# Mutating a minibinder against an MPN domain-containing protein

Target, an MPN domain-containing protein from Xanthomonadales: MKERAEAAASRQEKLIARALLALEARARKPGPALATQSACADWFRLKLAAQEREVFAAAWLDTQCRLIAFEELARGTLDRTSVSVREVVKSALHHNAAAVVFAHNHPSGGTTASGSDIDLTEALAEGLALVDVRVLDHYIVTAHHEPISLRQVLDRVTAAARKVPVRRGKGGGKEEGITASAKAKAR

Starting binder, 63 residues in three helices: MSEEEIEREILYIMFEMEQEAIIIFFRKLRAYRATGKKLTVRVVERIMREAIEEAERRARARQ

In silico complex, binder last:
């Protein structure tokens, strides 16, 4: 009885590990940002949703929205002070990230974002924007529901952003609109 | 005063504040930006002081 239950659990663990590798491979492929976000959301759900404690994690992305790394940022009873904005900014710089997808689980199975979830999401987005790292989404994952997106929270933060758009000039010649005034628009 | 200079000041301030103050600071900063008024280093410093004082009040209220 016990040995058969352990064998079944081991097979389930191997299936999960293979699924996580496949989702990671999908997130590392070149493609539209939404495809990367979807692969990351599925990865987070599979990795985090069944855990008994809250875990807050990041998927760090490069300028082409390809996965650089997944990282667990905090675990345990989480509130808005459990995930340090300062430390997350340091980690983004360590990974040389251009963007990030966050996730955390609710072991209770509840799908409602708390005030702490909202406060933290807003603060992380503001802090990361200072170092030119975009938060693409923050998912709440549970065992029995599709991932819940906090995109609306992030949209409110982005509305305050007044950074000059990245210049989209073809080729790099000086005559192509990279003038003295355009300098403020380039990074 | 350029946006880059103000952003650099905010980044410096963020690294000096405790976590609760950082959260309050960004809430106040976002509310200020919604007014459409010009953001200056002086305003950023005022918001920082307000956020620190509020965080301290919240900490005392929890004792």
């Amino acid at each position: 009885m016990k040995e058969r239950a352990e064998a079944a659990a081991s097979r389930q663990e191997k299936l999960i590990a293979r699924a996580l590798l496949a989702l990671e491979a999908r997130a590392r492929k070149p493609g539209p940002a939404l495809a990367t976000q979807s692969a990351c959301a599925d990865w987070f759900r599979l990795k985090l949703a069944a855990q008994e404690r809250e875990v807050f994690a990041a998927a760090w992305l490069d300028t082409q929205c390809r996965l650089i790394a997944f990282e667990e940022l905090a675990r345990g009873t989480l509130d808005r002070t459990s995930v340090s904005v300062r430390e997350v900014v340091k980690s983004a710089l360590h990974h040389n990230a251009a963007a990030v997808v966050f996730a955390h689980n609710h072991p209770s199975g509840g799908t409602t974002a708390s005030g702490s979830d909202i406060d933290l999401t807003e603060a992380l987005a503001e802090g990361l924007a200072l170092v030119d790292v975009r938060v693409l989404d923050h998912y709440i994952v549970t065992a029995h529901h599709e991932p819940i997106s906090l995109r609306q929270v992030l949209d409110r933060v982005t509305a305050a952003a007044r950074k000059v758009p990245v210049r989209r000039g073809k080729g790099g010649g000086k005559e192509e609109g990279i003038t003295a005034s355009a300098k403020a628009k380039a990074r | 005063m350029s946006e880059e200079e103000i952003e650099r000041e905010i980044l410096y301030i963020m690294f000096e504040m405790e976590q609760e103050a950082i959260i309050i600071f960004f809430r106040k900063l976002r509310a200020y930006r919604a007014t459409g008024k010009k953001l200056t280093v002086r305003v950023v410093e005022r918001i920082m002081r307000e956020a620190i004082e509020e965080a301290e009040r919240r900490a005392r209220a929890r004792q």

The target site includes a stretch from Arg80 to Lys90, a helix bearing acidic Asp119, Glu122 and Glu126 followed by hydrophobic Leu130 and Val131, and a further helix around Val157. All structures and effects on binding here are computed, and none has been tested experimentally.

Each round mutates the parent, the best binder so far, and is compared with it.

## Round 1

Q: What does F26Y, in the binder's second helix, do?

A: Predicted affinity falls sharply. Phe26 lies against the target's Ala123, Glu126, Gly127 and Leu130, whereas the tyrosine variant has no reliable bound arrangement. Small alanine and glycine let a ring sit close to the target helix, probably leaving neither room nor a partner for an added hydroxyl.

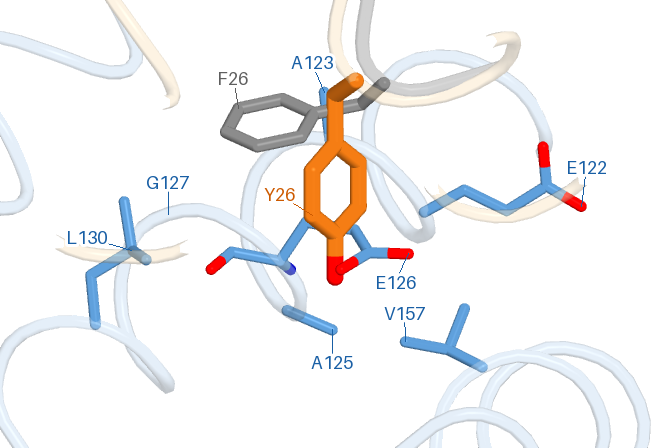
F26Y, overlaid on the parent's pose near Ala123, Gly127 and Leu130, with the old side chain gray, the new one orange and target residues blue. These views use one predicted model apiece and draw its polar contacts as dashes; the description keeps to bonds found in a majority of the models.

## Round 2

Q: How does the binder fare with E3A in helix 1 and I22S in helix 2?

A: It is far less likely to bind, by the model, and cannot be placed with confidence. Glu3 has no lasting target contact, while Ile22 rests on the target's Val85. Swapping that hydrophobic contact for a small polar serine is the likelier cause, though the mutations are not tested separately.

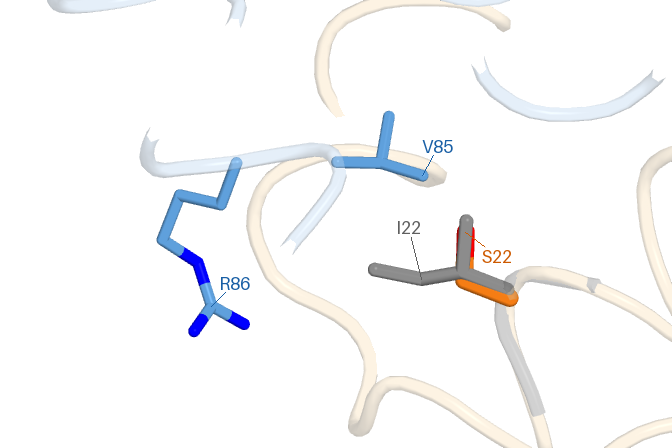
I22S, overlaid on the parent's pose beside Val85 and Arg86.

## Round 3

Q: What follows from E20D and R30N, both in helix 2?

A: The predicted effect is strongly negative, and the docking becomes uncertain. In the parent, Glu20 forms a salt bridge with the target's Arg80, and Arg30 bridges to Glu122 and Glu126. Aspartate keeps its charge but has less reach, while asparagine gives up both, so either could contribute.

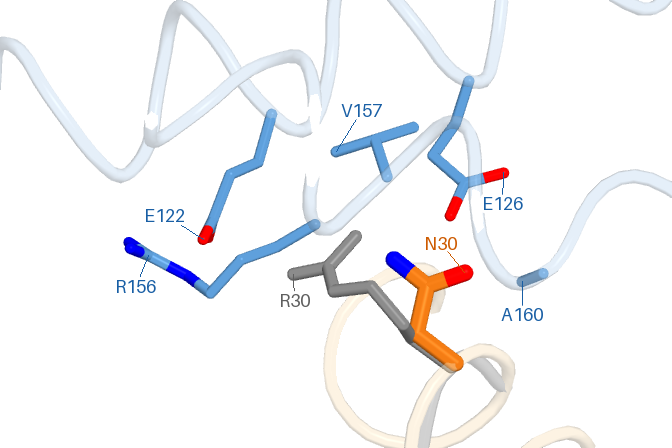
R30N, overlaid on the parent's pose near Glu122, Glu126 and Val157.

## Round 4

Q: What happens with E7K, in helix 1?

A: Predicted affinity rises. Like the glutamate, Lys7 leans on the target's Leu130, but it adds a salt bridge to Asp132. The binder shifts, and its Arg30 now also packs against Glu126. Placing a positive charge near an aspartate plausibly explains the gain. This variant becomes the parent.

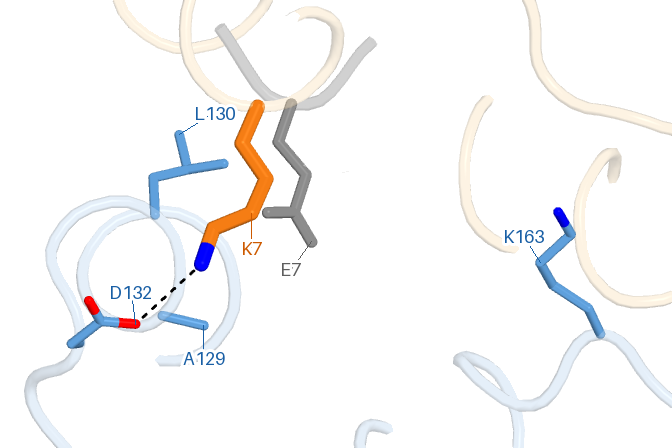
E7K beside Leu130 and Asp132.

## Round 5

Q: What is the effect of F15G, late in helix 1?

A: Predicted binding is reduced. Phe15 covers the target's Arg86, Val89 and Lys90, and its backbone hydrogen-bonds to Arg86. Glycine only grazes Arg86. As the binder shifts, Met14 moves from Val89 to Arg86, and Arg30 loses its packing against Glu126. Flexible glycine may unsettle the helix end that presents the hydrogen bond.

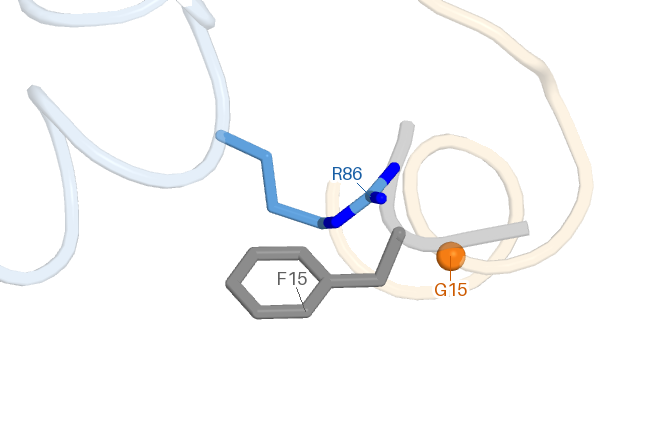
F15G near Arg86, with the parent overlaid on the new pose.

## Round 6

Q: What does F15L do at the same position?

A: Predicted binding is essentially unchanged. Leucine loses the ring's packing but keeps the backbone hydrogen bond to the target's Arg86. Taken with the glycine result, this suggests that backbone geometry matters more here than an aromatic ring. The parent keeps Phe15.

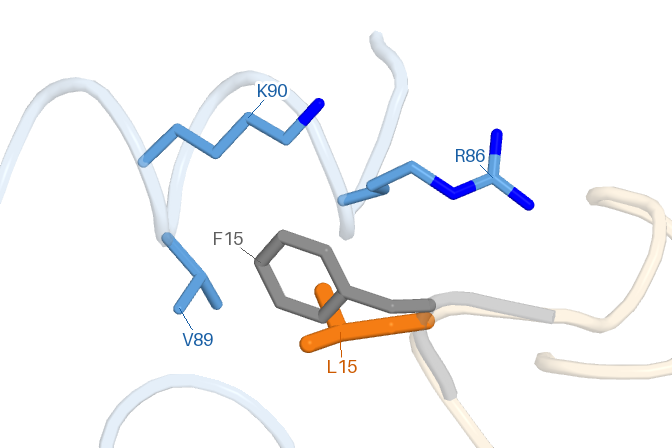
F15L beside Arg86, Val89 and Lys90.

## Round 7

Q: What comes of pairing K7R in helix 1 with F26Q in helix 2?

A: The variant is expected to be a much weaker binder, with no dependable pose. Arginine retains the charge that Lys7 offers the target's Asp132, whereas glutamine replaces the ring over Ala123 and Gly127 with a polar amide. Round 1 makes position 26 the main suspect, without clearing K7R.

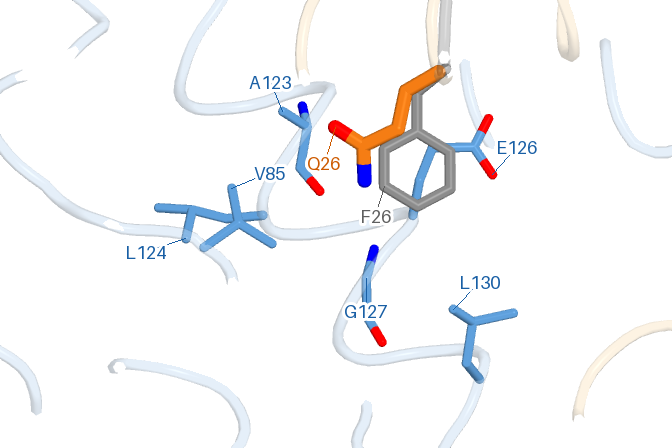
F26Q, overlaid on the parent's pose near Ala123, Gly127 and Leu130.

## Round 8

Q: How does R30A, in helix 2, affect the binder?

A: Predicted affinity drops steeply. Arg30 pairs with the target's Glu122 and Glu126 and packs against both and Val157; alanine merely brushes Glu126. Phe15 also loses its hydrogen bond to Arg86, and Phe26 its contact with Leu130. The long, positive side chain appears to hold the wider interface in place.

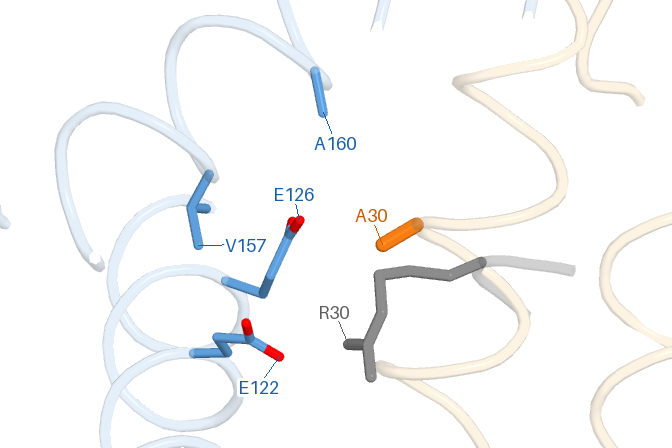
R30A near Glu122, Glu126 and Val157.

## Round 9

Q: What do R33V in helix 2 and R58G in helix 3 do together?

A: Predicted binding is greatly reduced. Arg33 forms a salt bridge with the target's Glu126 and rests on Ala161, while valine makes only glancing contact with Ala160 and Val164. R58G removes a positive charge near the target's Arg80, which should ease repulsion, but glycine can weaken a helix. Either the lost bridge or the glycine could be responsible.

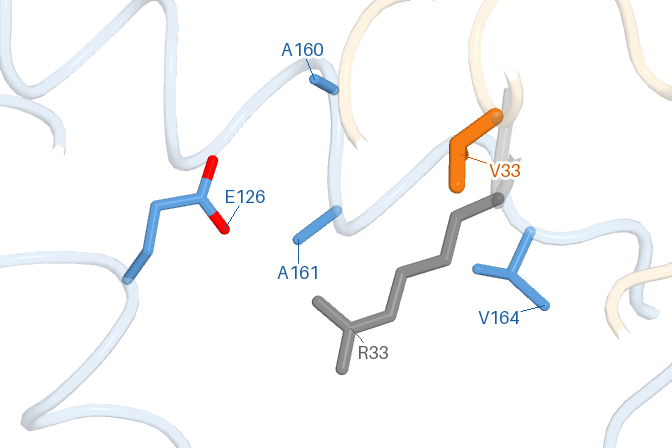
R33V near Glu126, Ala160, Ala161 and Val164.

## Round 10

Q: What results from E16Q at the end of helix 1 and M48R in helix 3?

A: The predicted effect is positive. Residue 16 only skims the target's Arg86 before and after, and residue 48 has no persistent target contact in either form. The contacts do not explain the gain, and neither mutation can be credited alone. Both pass into the new parent.

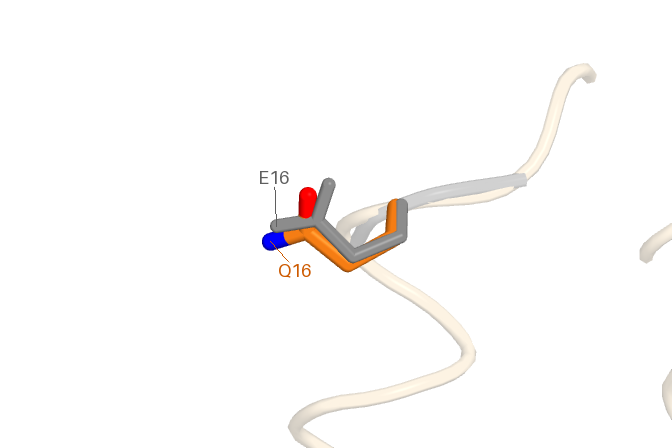
E16Q, with the parent overlaid on the new pose and no target residue close enough to draw.

## Round 11

Q: What happens when Q16H in helix 1 accompanies I23V in helix 2?

A: Binding becomes much less likely, by the model. Histidine, like glutamine, hardly reaches the target's Arg86. Ile23 packs against Arg80, but the smaller valine contacts Asp119 instead. Met14 gains contact with Leu130, while the salt bridges from Glu20 to Arg80 and Arg30 to Glu126 disappear. Isoleucine may help seat helix 2, although its role is not isolated.

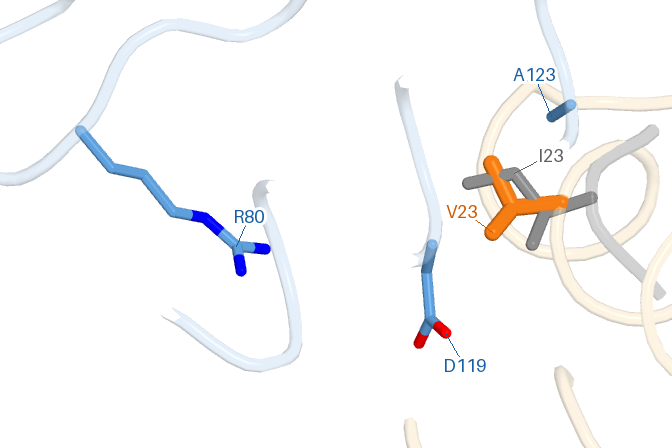
I23V near Arg80, Asp119 and Ala123.

## Round 12

Q: What does M17R do in the loop between helices 1 and 2?

A: The predicted effect is large and negative, leaving no convincing pose. The backbone of Met17 hydrogen-bonds to the target's Arg86. Arginine has the same backbone atoms, but its positive side chain may repel Arg86 or distort the turn.

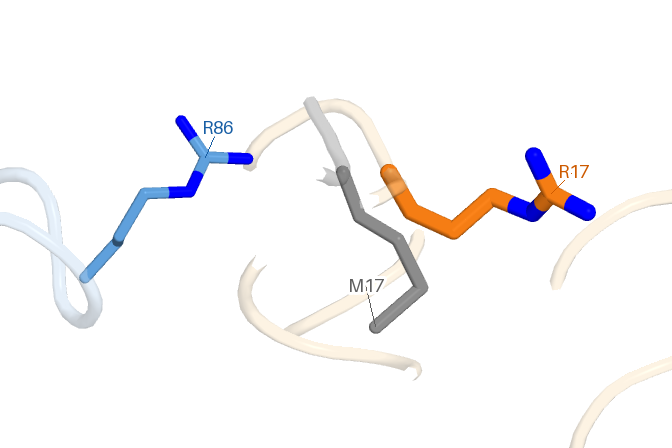
M17R beside Arg86.

## Round 13

Q: How do I10T in helix 1 and A31R in helix 2 fare?

A: Predicted affinity stays about level. Threonine, branched like isoleucine, maintains the contact with the target's Leu130. Neither residue at position 31 engages the target steadily, so the added charge has no evident partner. Neither mutation is retained.

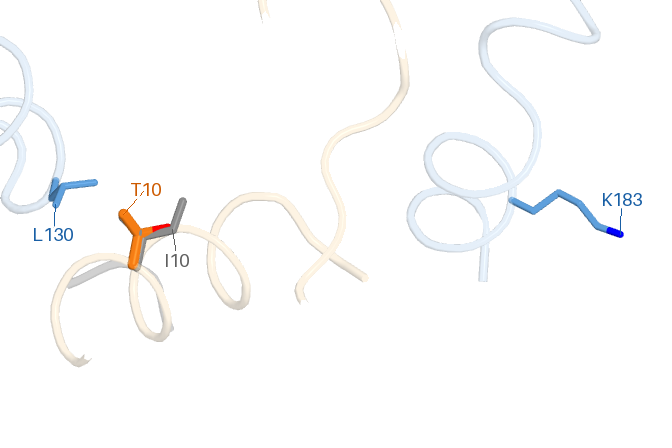
I10T near Leu130 and Lys183.

## Round 14

Q: What is the effect of L11A, in helix 1?

A: A far weaker binder is expected. Leu11 nestles against the target's Leu130 and Val131, while alanine scarcely reaches Leu130. Met14 picks up contact with Leu130, apparently without making up for the loss. This hydrophobic patch seems to need a sizeable nonpolar side chain.

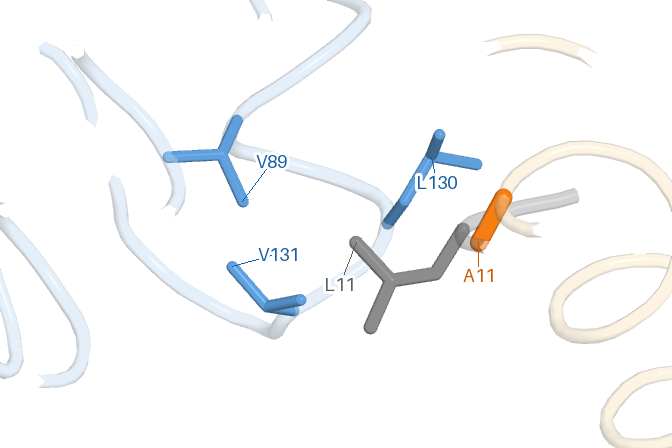
L11A near Val89, Leu130 and Val131.

## Round 15

Q: What follows from R30S with R33V, both in helix 2?

A: Predicted affinity falls a long way, and no trustworthy pose emerges. The binder loses both arginines that pair with the target's Glu126, including the one that also reaches Glu122. Short, neutral side chains cannot form these bridges, which fits rounds 3, 8 and 9.

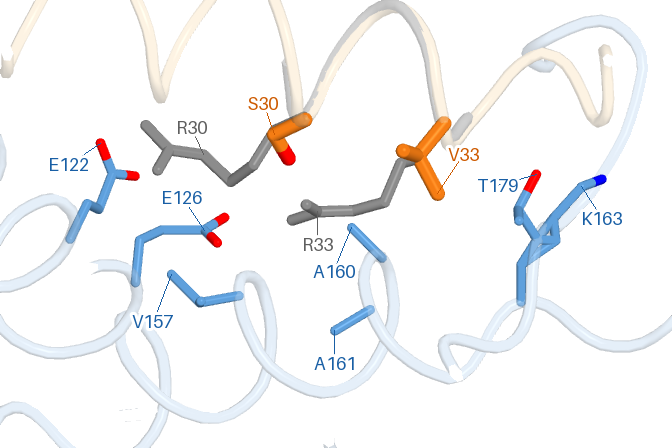
R30S and R33V, overlaid on the parent's pose near Glu122, Glu126, Val157 and Ala161.

## Round 16

Q: What does K37Y do in the loop after helix 2?

A: The predicted effect is neutral. Lys37 has no stable target contact, and tyrosine only brushes the target's Pro165, probably burying too little surface to matter. The parent stands.

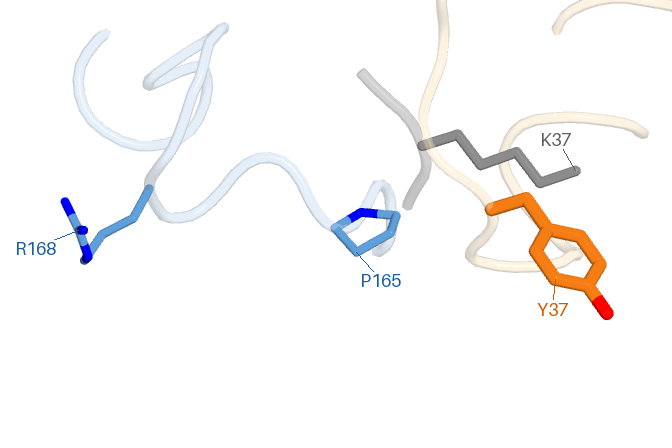
K37Y near Pro165 and Arg168.

## Round 17

Q: What happens with A34L, at the end of helix 2?

A: Predicted binding is about the same. Ala34 just reaches the target's Lys163, while leucine packs against Ala160. An extra hydrophobic contact at the rim seems to add little, and the mutation is not kept.

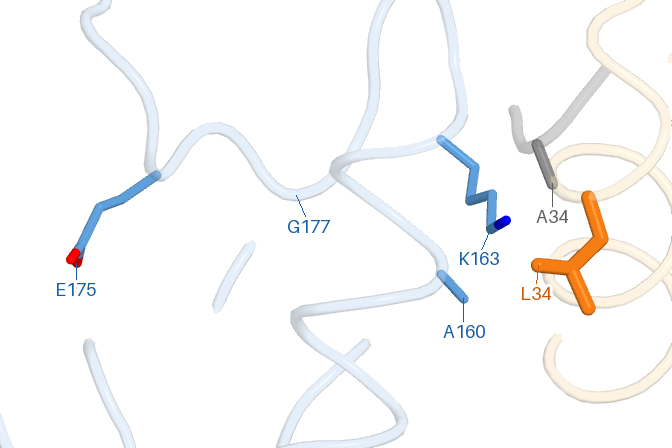
A34L near Ala160 and Lys163.

## The resulting design

The best design is the parent from round 10, carrying E7K, E16Q and M48R. It has a confidently modelled interface and is expected to be a much stronger binder than the starting design.

Final binder: MSEEEIKREILYIMFQMEQEAIIIFFRKLRAYRATGKKLTVRVVERIRREAIEEAERRARARQ

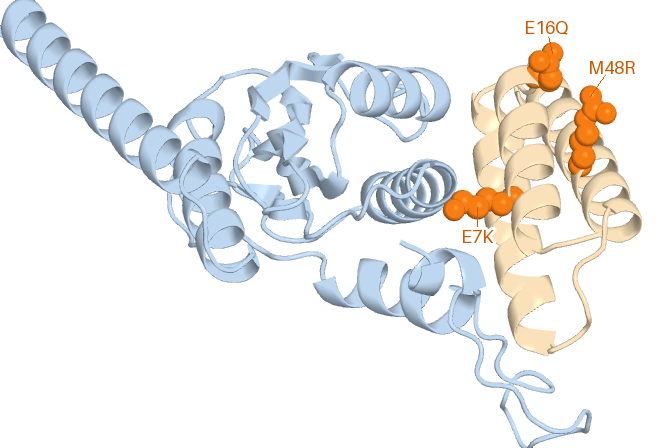
The final complex, with the target pale blue, the binder pale orange and the side chains that differ from the start as orange spheres.

## What this target wants

The predictions favor positive side chains facing the target's acidic residues: Arg30 at Glu122 and Glu126, Lys7 at Asp132 and, on evidence from paired mutations only, Arg33 at Glu126. They also favor close nonpolar packing, with Phe26 over Ala123 and Gly127, and Leu11 against Leu130 and Val131.

Near the target's Arg80 and Val85, the binder's Glu20, Ile22 and Ile23 look worth keeping, though none is changed alone. Gln19 hydrogen-bonds to the target backbone at Arg80, Val83 and Val85 but is never mutated. Binder positions 15 and 17 offer backbone hydrogen bonds to Arg86, with phenylalanine or leucine serving at 15. Gln16 and Arg48 are favored as a pair, for reasons the contacts leave open.

The models argue against polar groups at binder position 26, short neutral residues at 30, alanine at 11, glycine at 15 and arginine at 17. The larger side chains tried at rim positions 34 and 37 bring no predicted gain.